# Mutating a minibinder against a cyanobacterial histidine kinase

The target is a histidine kinase, or possibly one domain of it, from Synechococcaceae cyanobacterium SM1_2_3.

Target sequence: MVQDHHKEPCDPANTLLLFVRLVDQACEKIGIGLHDDPQIALAATPEAQALGLGDVALAELEILLEDNVAMADQVS

Starting binder sequence: PRLRVRVRVGGVEFEFEIEVEYEPNRGPSLFTILKPNLMAVARARLILKKRGLRSEYREATTQIATELLNFYLRANQ

Structure prediction before any mutation:
Amino acid sequence: MVQDHHKEPCDPANTLLLFVRLVDQACEKIGIGLHDDPQIALAATPEAQALGLGDVALAELEILLEDNVAMADQVS
Amino acid sequence: PRLRVRVRVGGVEFEFEIEVEYEPNRGPSLFTILKPNLMAVARARLILKKRGLRSEYREATTQIATELLNFYLRANQ
Repeated sequence: MVQDHHKEPCDPANTLLLFVRLVDQACEKIGIGLHDDPQIALAATPEAQALGLGDVALAELEILLEDNVAMADQVS
Repeated sequence: PRLRVRVRVGGVEFEFEIEVEYEPNRGPSLFTILKPNLMAVARARLILKKRGLRSEYREATTQIATELLNFYLRANQ
């Protein structure tokens, strides 16, 4: 029964990949990526859905990230 | 608890301390580590941008995520 390995909740390598891709997309959305893409809907990404992350939680993270980046740019 | 995260990319090495908040009688969830992960990546990318090392964004992001996921796995043993 090896055909469902992509559904294993405790696969660290798969979780790492999802995590990295989601974080990269969040950075791209807020303007600290290689290319900016403010149109990204993080909650609609396959990565967020696979990780079980809802749009309220992700929206909160976006706001916090935007505020932190804006404050860092302002100081420097 | 506080977690030290080390990043070594492009001949540059830096380290910062991250606060991870979770309920005392439960291990952290993936969301619990996602917030500090994003904050750490933002700090790392701003450092790399100032040094002209934007090409290292992906590797630095991977190193930070690896450390936080290893912490997550240990905390949920």

All structures and binding outcomes here are computed from models of the complex, not measured.

## 1. What does R to I at binder position 45 do?

Prediction: The candidate ranks far worse than the start, which remains the working design. On the binder's first helix, R45 forms a salt bridge with target D24, touches C27 and hydrogen bonds to the backbone of I32. Isoleucine touches target C27 and I32 but can make neither polar interaction, which probably explains the drop.

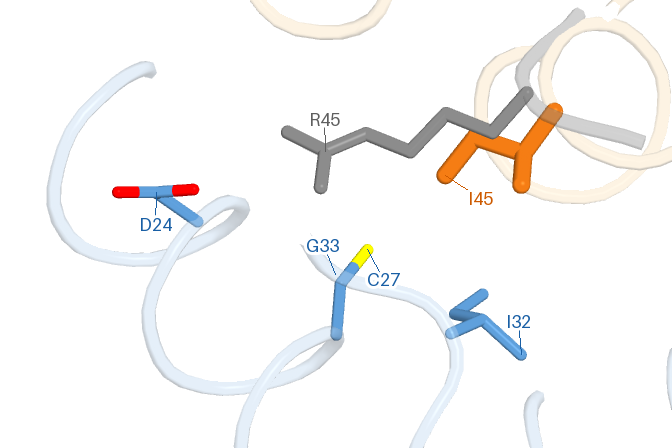
R to I at position 45, with the old side chain gray, the new one orange and target D24, C27, I32 and G33 blue. Each close-up shows one of several predicted models, with close polar atoms joined by dashes; the text counts only contacts that most of the models share.

## 2. How does V to F at position 41 fare?

Prediction: The effect is strongly negative. V41, on the first helix, rests against target V23. With phenylalanine the binder cannot be placed reliably, perhaps because the ring is too large for the space.

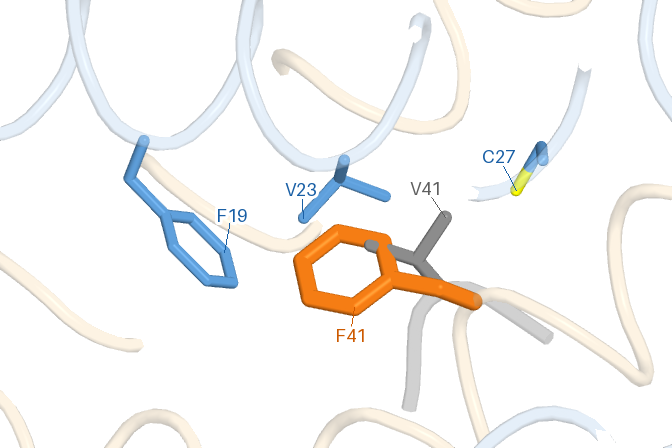
V to F at position 41, with target F19, V23 and C27.

## 3. What about V to I at position 41?

Prediction: This candidate ranks worse. Isoleucine still meets target V23, and binder L46 gains contact with target V69, but binder R54 loses its hydrogen bond and packing with target L34. Even one extra carbon may shift the fit.

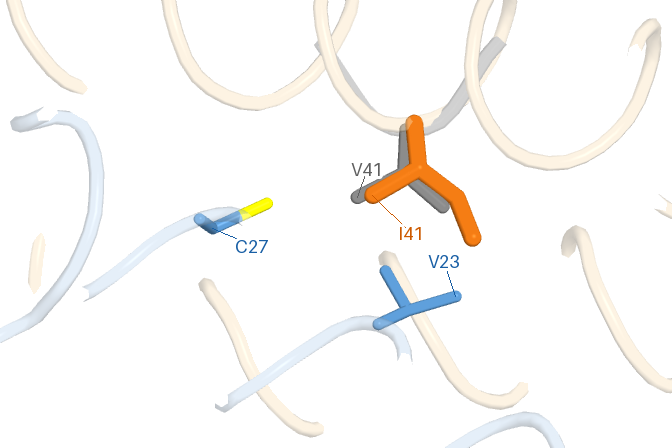
V to I at position 41, with target V23 and C27.

## 4. What if L to H at position 30, F to W at 31, A to T at 42 and Y to E at 57 come together?

Prediction: The candidate ranks far worse. Beforehand, binder L30 touches target T15, binder F31 meets target L53, A57 and L61, and binder Y57 lies against target G33 and L34. Binder A42 only grazes the target. No dependable complex emerges afterward. Added polarity or bulk could be responsible, but no single mutation can be blamed.

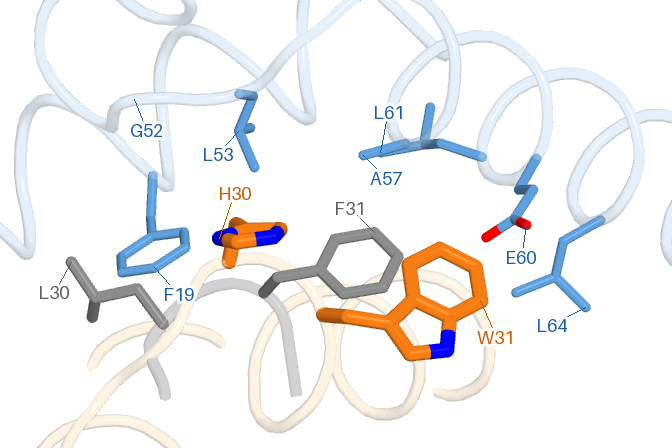
F to W at position 31 and L to H at 30, with target residues including F19, L53, A57 and L61.

## 5. What happens with Y to Q at position 57?

Prediction: Modelled affinity decreases sharply. The tyrosine, on the second helix, lies against the target loop at G33 and L34, which glutamine only brushes. Binder R45 and R54 also lose hydrogen bonds to that loop's backbone, suggesting that the ring supports its neighbors.

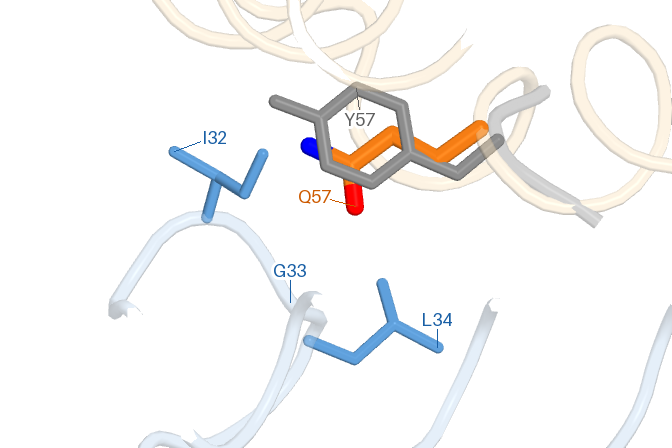
Y to Q at position 57, with target I32, G33 and L34.

## 6. How does L to Y at position 34 compare?

Prediction: It ranks worse. Binder L34, on the first helix, contacts target F19 and L61, while tyrosine keeps only F19. Despite gains elsewhere, binder F31 and K35 also lose target L61. The larger, hydroxyl-bearing ring seems to fit this nonpolar patch less well.

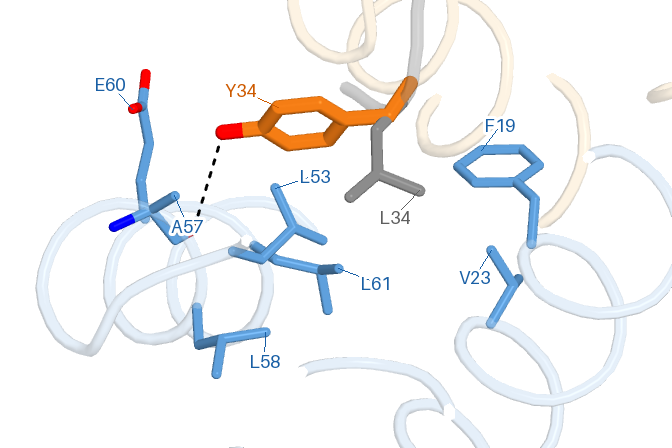
L to Y at position 34, with target residues including F19, V23 and L61.

## 7. What does T to A at position 61 do?

Prediction: The effect is positive, and this becomes the working design. T61, on the second helix, contacts target V20 and V23, whereas alanine only grazes V20. Binder F31 gains target E60, and binder Y57 loses target G33. A smaller side chain may ease the fit here, though the contacts give no clear explanation.

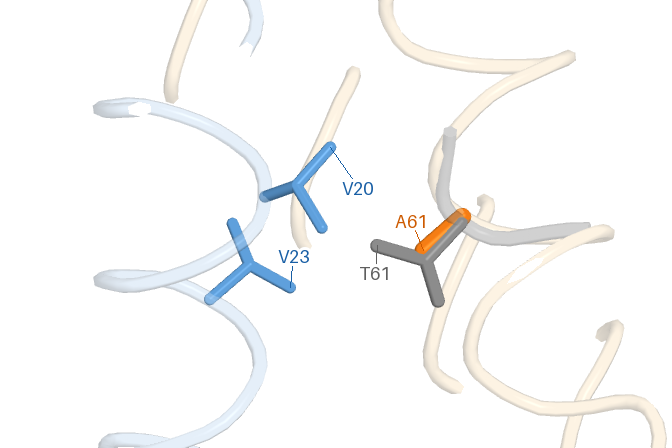
T to A at position 61, with target V20 and V23.

## 8. How does I to F at position 18 fare?

Prediction: Computed affinity increases, so F18 joins A61 in the working design. Neither side chain at this position, on the binder's second strand, makes lasting contact with the target. Any benefit is probably indirect: binder Y57 regains target G33 and binder A61 settles against target V20, although other contacts disappear.

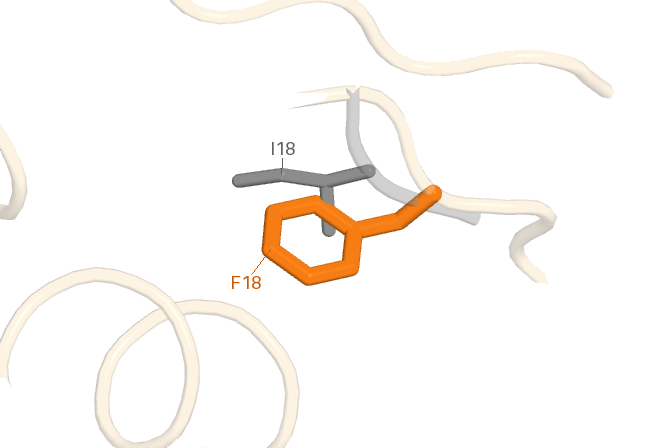
I to F at position 18, with no target residue close enough to draw.

## 9. What follows from M to K at position 39?

Prediction: The candidate ranks far worse. M39, on the first helix, lies against target L64 and N68, and the lysine version has no reliable placement. In this background, a charge beside the target's leucine may be costly.

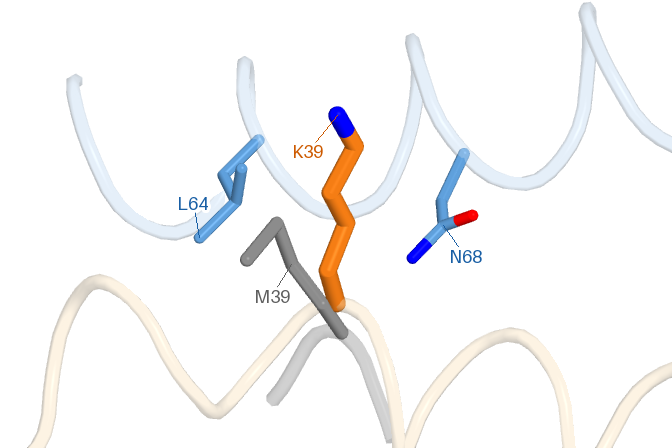
M to K at position 39, with target L64 and N68.

## 10. What about R to K at position 26, K to H at 35, and R to Q at both 43 and 45?

Prediction: The combined effect is strongly negative. Binder R26, in a loop, hardly reaches the target, but K35 and R45 form salt bridges with target E60 and D24, and binder R43 hydrogen bonds to target N68. The mutated binder yields no trustworthy complex. Lost charge pairing is a plausible cause, though the mutations cannot be separated.

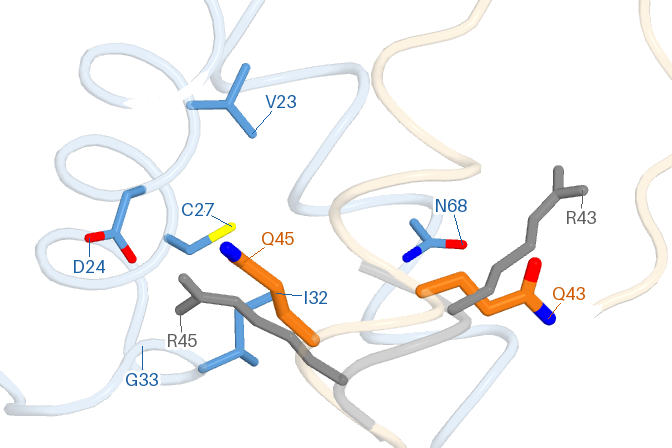
R to Q at positions 45 and 43, with target residues including D24, I32 and N68.

## 11. What does A to T at position 61 do?

Prediction: Expected affinity decreases, and alanine stays. Restoring threonine keeps the contact with target V20 and adds V23. This agrees with candidate 7: touching more of the target need not improve a design.

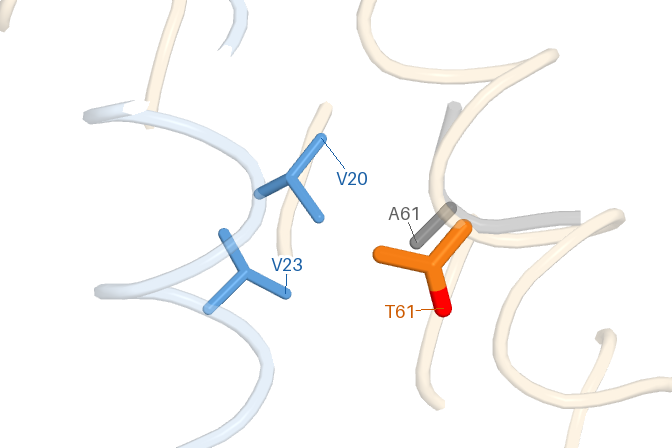
A to T at position 61, with target V20 and V23.

## 12. How does N to L at position 37 compare?

Prediction: It ranks about the same and is not kept. On the first helix, N37 touches target F19, and leucine extends that nonpolar contact to V20 and V23. Meanwhile, binder F31 trades target A57, E60 and L61 for F19 and L51, so gains and losses may cancel.

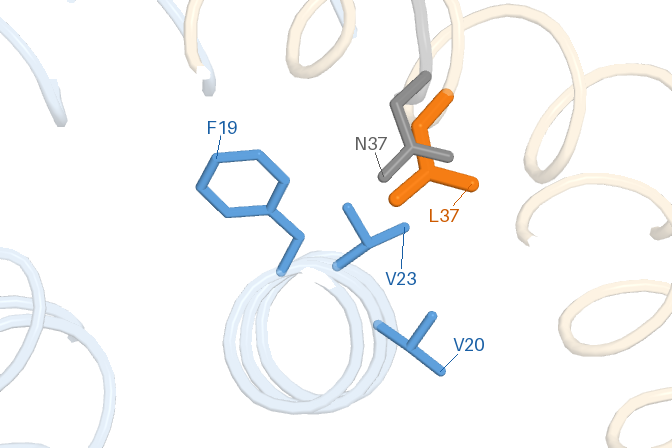
N to L at position 37, with target F19, V20 and V23.

## 13. What happens with R to E at position 26?

Prediction: The effect is roughly neutral, leaving the working design unchanged. The loop arginine only skims target D4, and glutamate finds no lasting partner. Binder R58 loses a salt bridge to target D24 at little apparent cost.

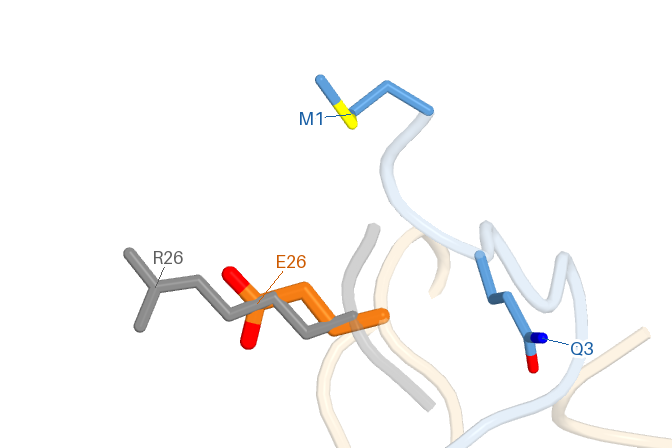
R to E at position 26, with target M1 and Q3.

## 14. How does R to Y at position 54 fare?

Prediction: Modelled affinity decreases steeply. R54, on the second helix, contacts target L34. Tyrosine keeps that contact and hydrogen bonds to the backbone of target I32 and L34, but binder Y57 loses target G33 and binder A61 loses target V20. The rigid ring may make its bonds at the expense of the helix's fit.

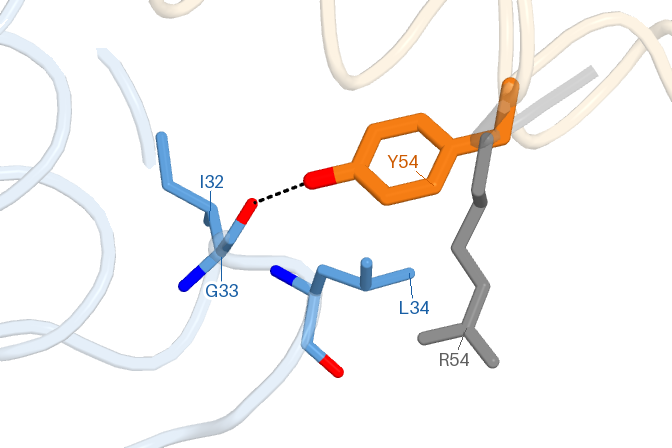
R to Y at position 54, with target I32, G33 and L34.

## 15. What does T to A at position 62 do?

Prediction: The candidate ranks worse. T62, on the second helix, lightly brushes target L16 and V20, and alanine loses that touch. Contacts also shift elsewhere, with binder F31 leaving target A57, E60 and L61, so the cost may be indirect.

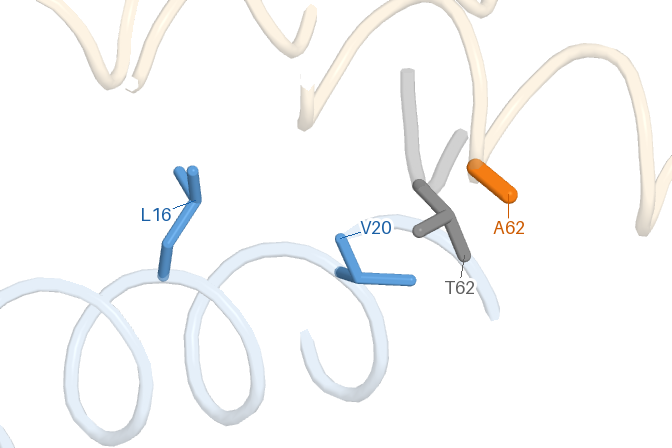
T to A at position 62, with target L16 and V20.

## 16. What about L to E at position 30?

Prediction: The effect is strongly negative. L30, on the first helix, nestles against target T15 and F19. With glutamate no convincing arrangement appears, plausibly because burying a charge on this largely nonpolar surface is unfavorable.

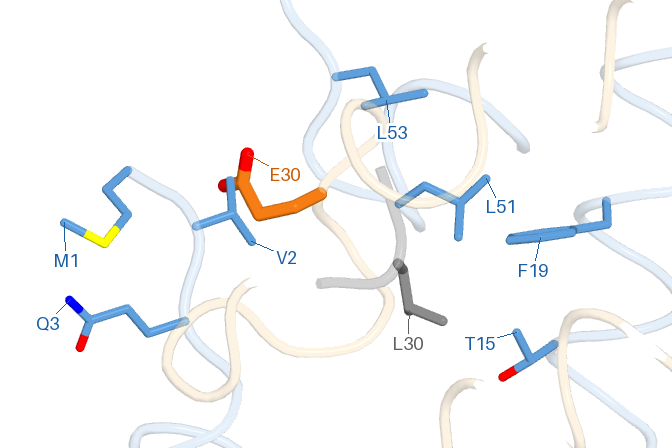
L to E at position 30, laid onto the earlier design's pose, with target residues including T15, F19, L51 and L53.

## 17. How does I to V at position 33 compare?

Prediction: Computed affinity is about unchanged, and isoleucine stays. On the first helix, I33 only grazes target F19. Valine meets it more fully, while binder A61 loses target V20. Either branched, nonpolar side chain seems acceptable.

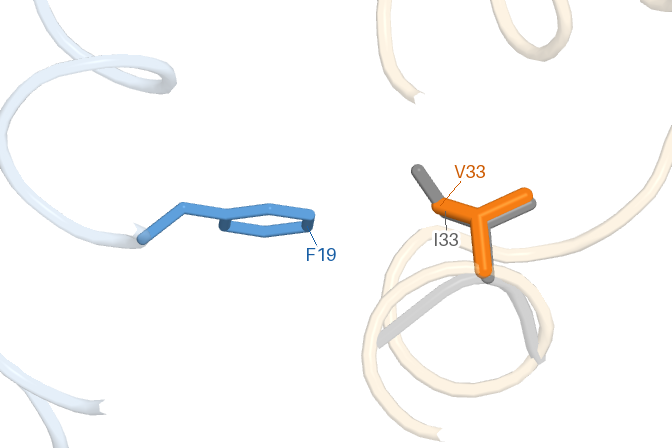
I to V at position 33, with target F19.

## 18. What if P to V at position 36, N to L at 37, M to K at 39 and A to T at 61 come together?

Prediction: The candidate ranks better, and all four mutations are kept. V36, like the proline before it, makes no lasting target contact. Binder L37 and T61 each add contact with target V23, while K39 lies against target L64 and N68 as methionine did. Elsewhere, binder L46 gains target A72, binder R43 loses its hydrogen bond to target N68, and binder R58 approaches the like-charged target R21.

Alone, L37 is neutral, T61 negative and K39 strongly negative, so context evidently matters. Replacing proline may let the first helix accommodate the other changes, but that mutation is never tested by itself.

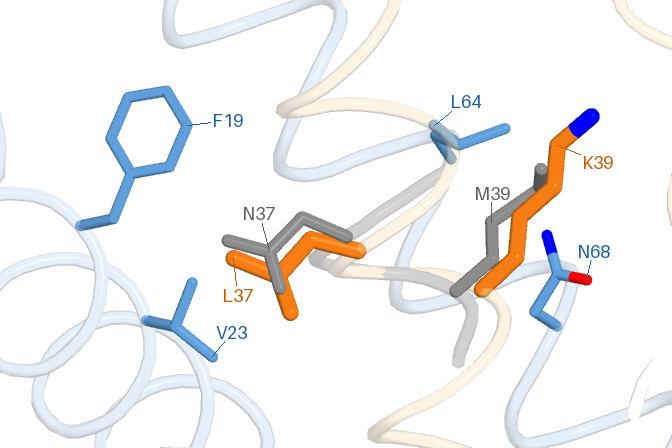
M to K at position 39 and N to L at 37, with target F19, V23, L64 and N68.

## What does this target want from a binder?

Candidate 18 is the best design overall, ranking far better than the start with a confidently modelled interface. It carries F18, V36, L37 and K39, with position 61 back to threonine.

Final binder sequence: PRLRVRVRVGGVEFEFEFEVEYEPNRGPSLFTILKVLLKAVARARLILKKRGLRSEYREATTQIATELLNFYLRANQ

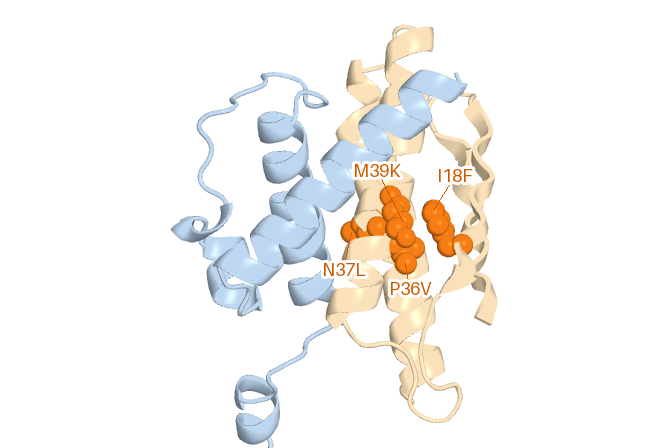
The final complex, with the target pale blue, the binder pale orange and side chains that differ from the start as orange spheres.

The predictions favor a nonpolar face on the binder's first helix, where L30, F31, L34, L37, L38 and V41 cover the target surface around F19, V23 and L61. Size appears to matter, with valine preferred to isoleucine or phenylalanine at 41, and leucine to tyrosine at 34. On the second helix, L69 and L73 extend the interface over target P12, T15 and L16, though neither is tested.

Around this core, the predictions favor arginine at binder position 45, pairing with target D24 and the backbone of I32, along with arginine at 54 and tyrosine at 57 against the target loop at G33 and L34. Binder K35 adds a salt bridge to target E60. Threonine is preferred to alanine at binder position 62, and phenylalanine to isoleucine at 18, away from the interface.

They argue against a negative charge at binder position 30, extra bulk at 34 or 41, tyrosine at 54, and losing either the arginine at 45 or the ring at 57. Positions 39 and 61 are best judged in context: single mutations favor methionine and alanine, yet the top-ranked combination holds lysine and threonine.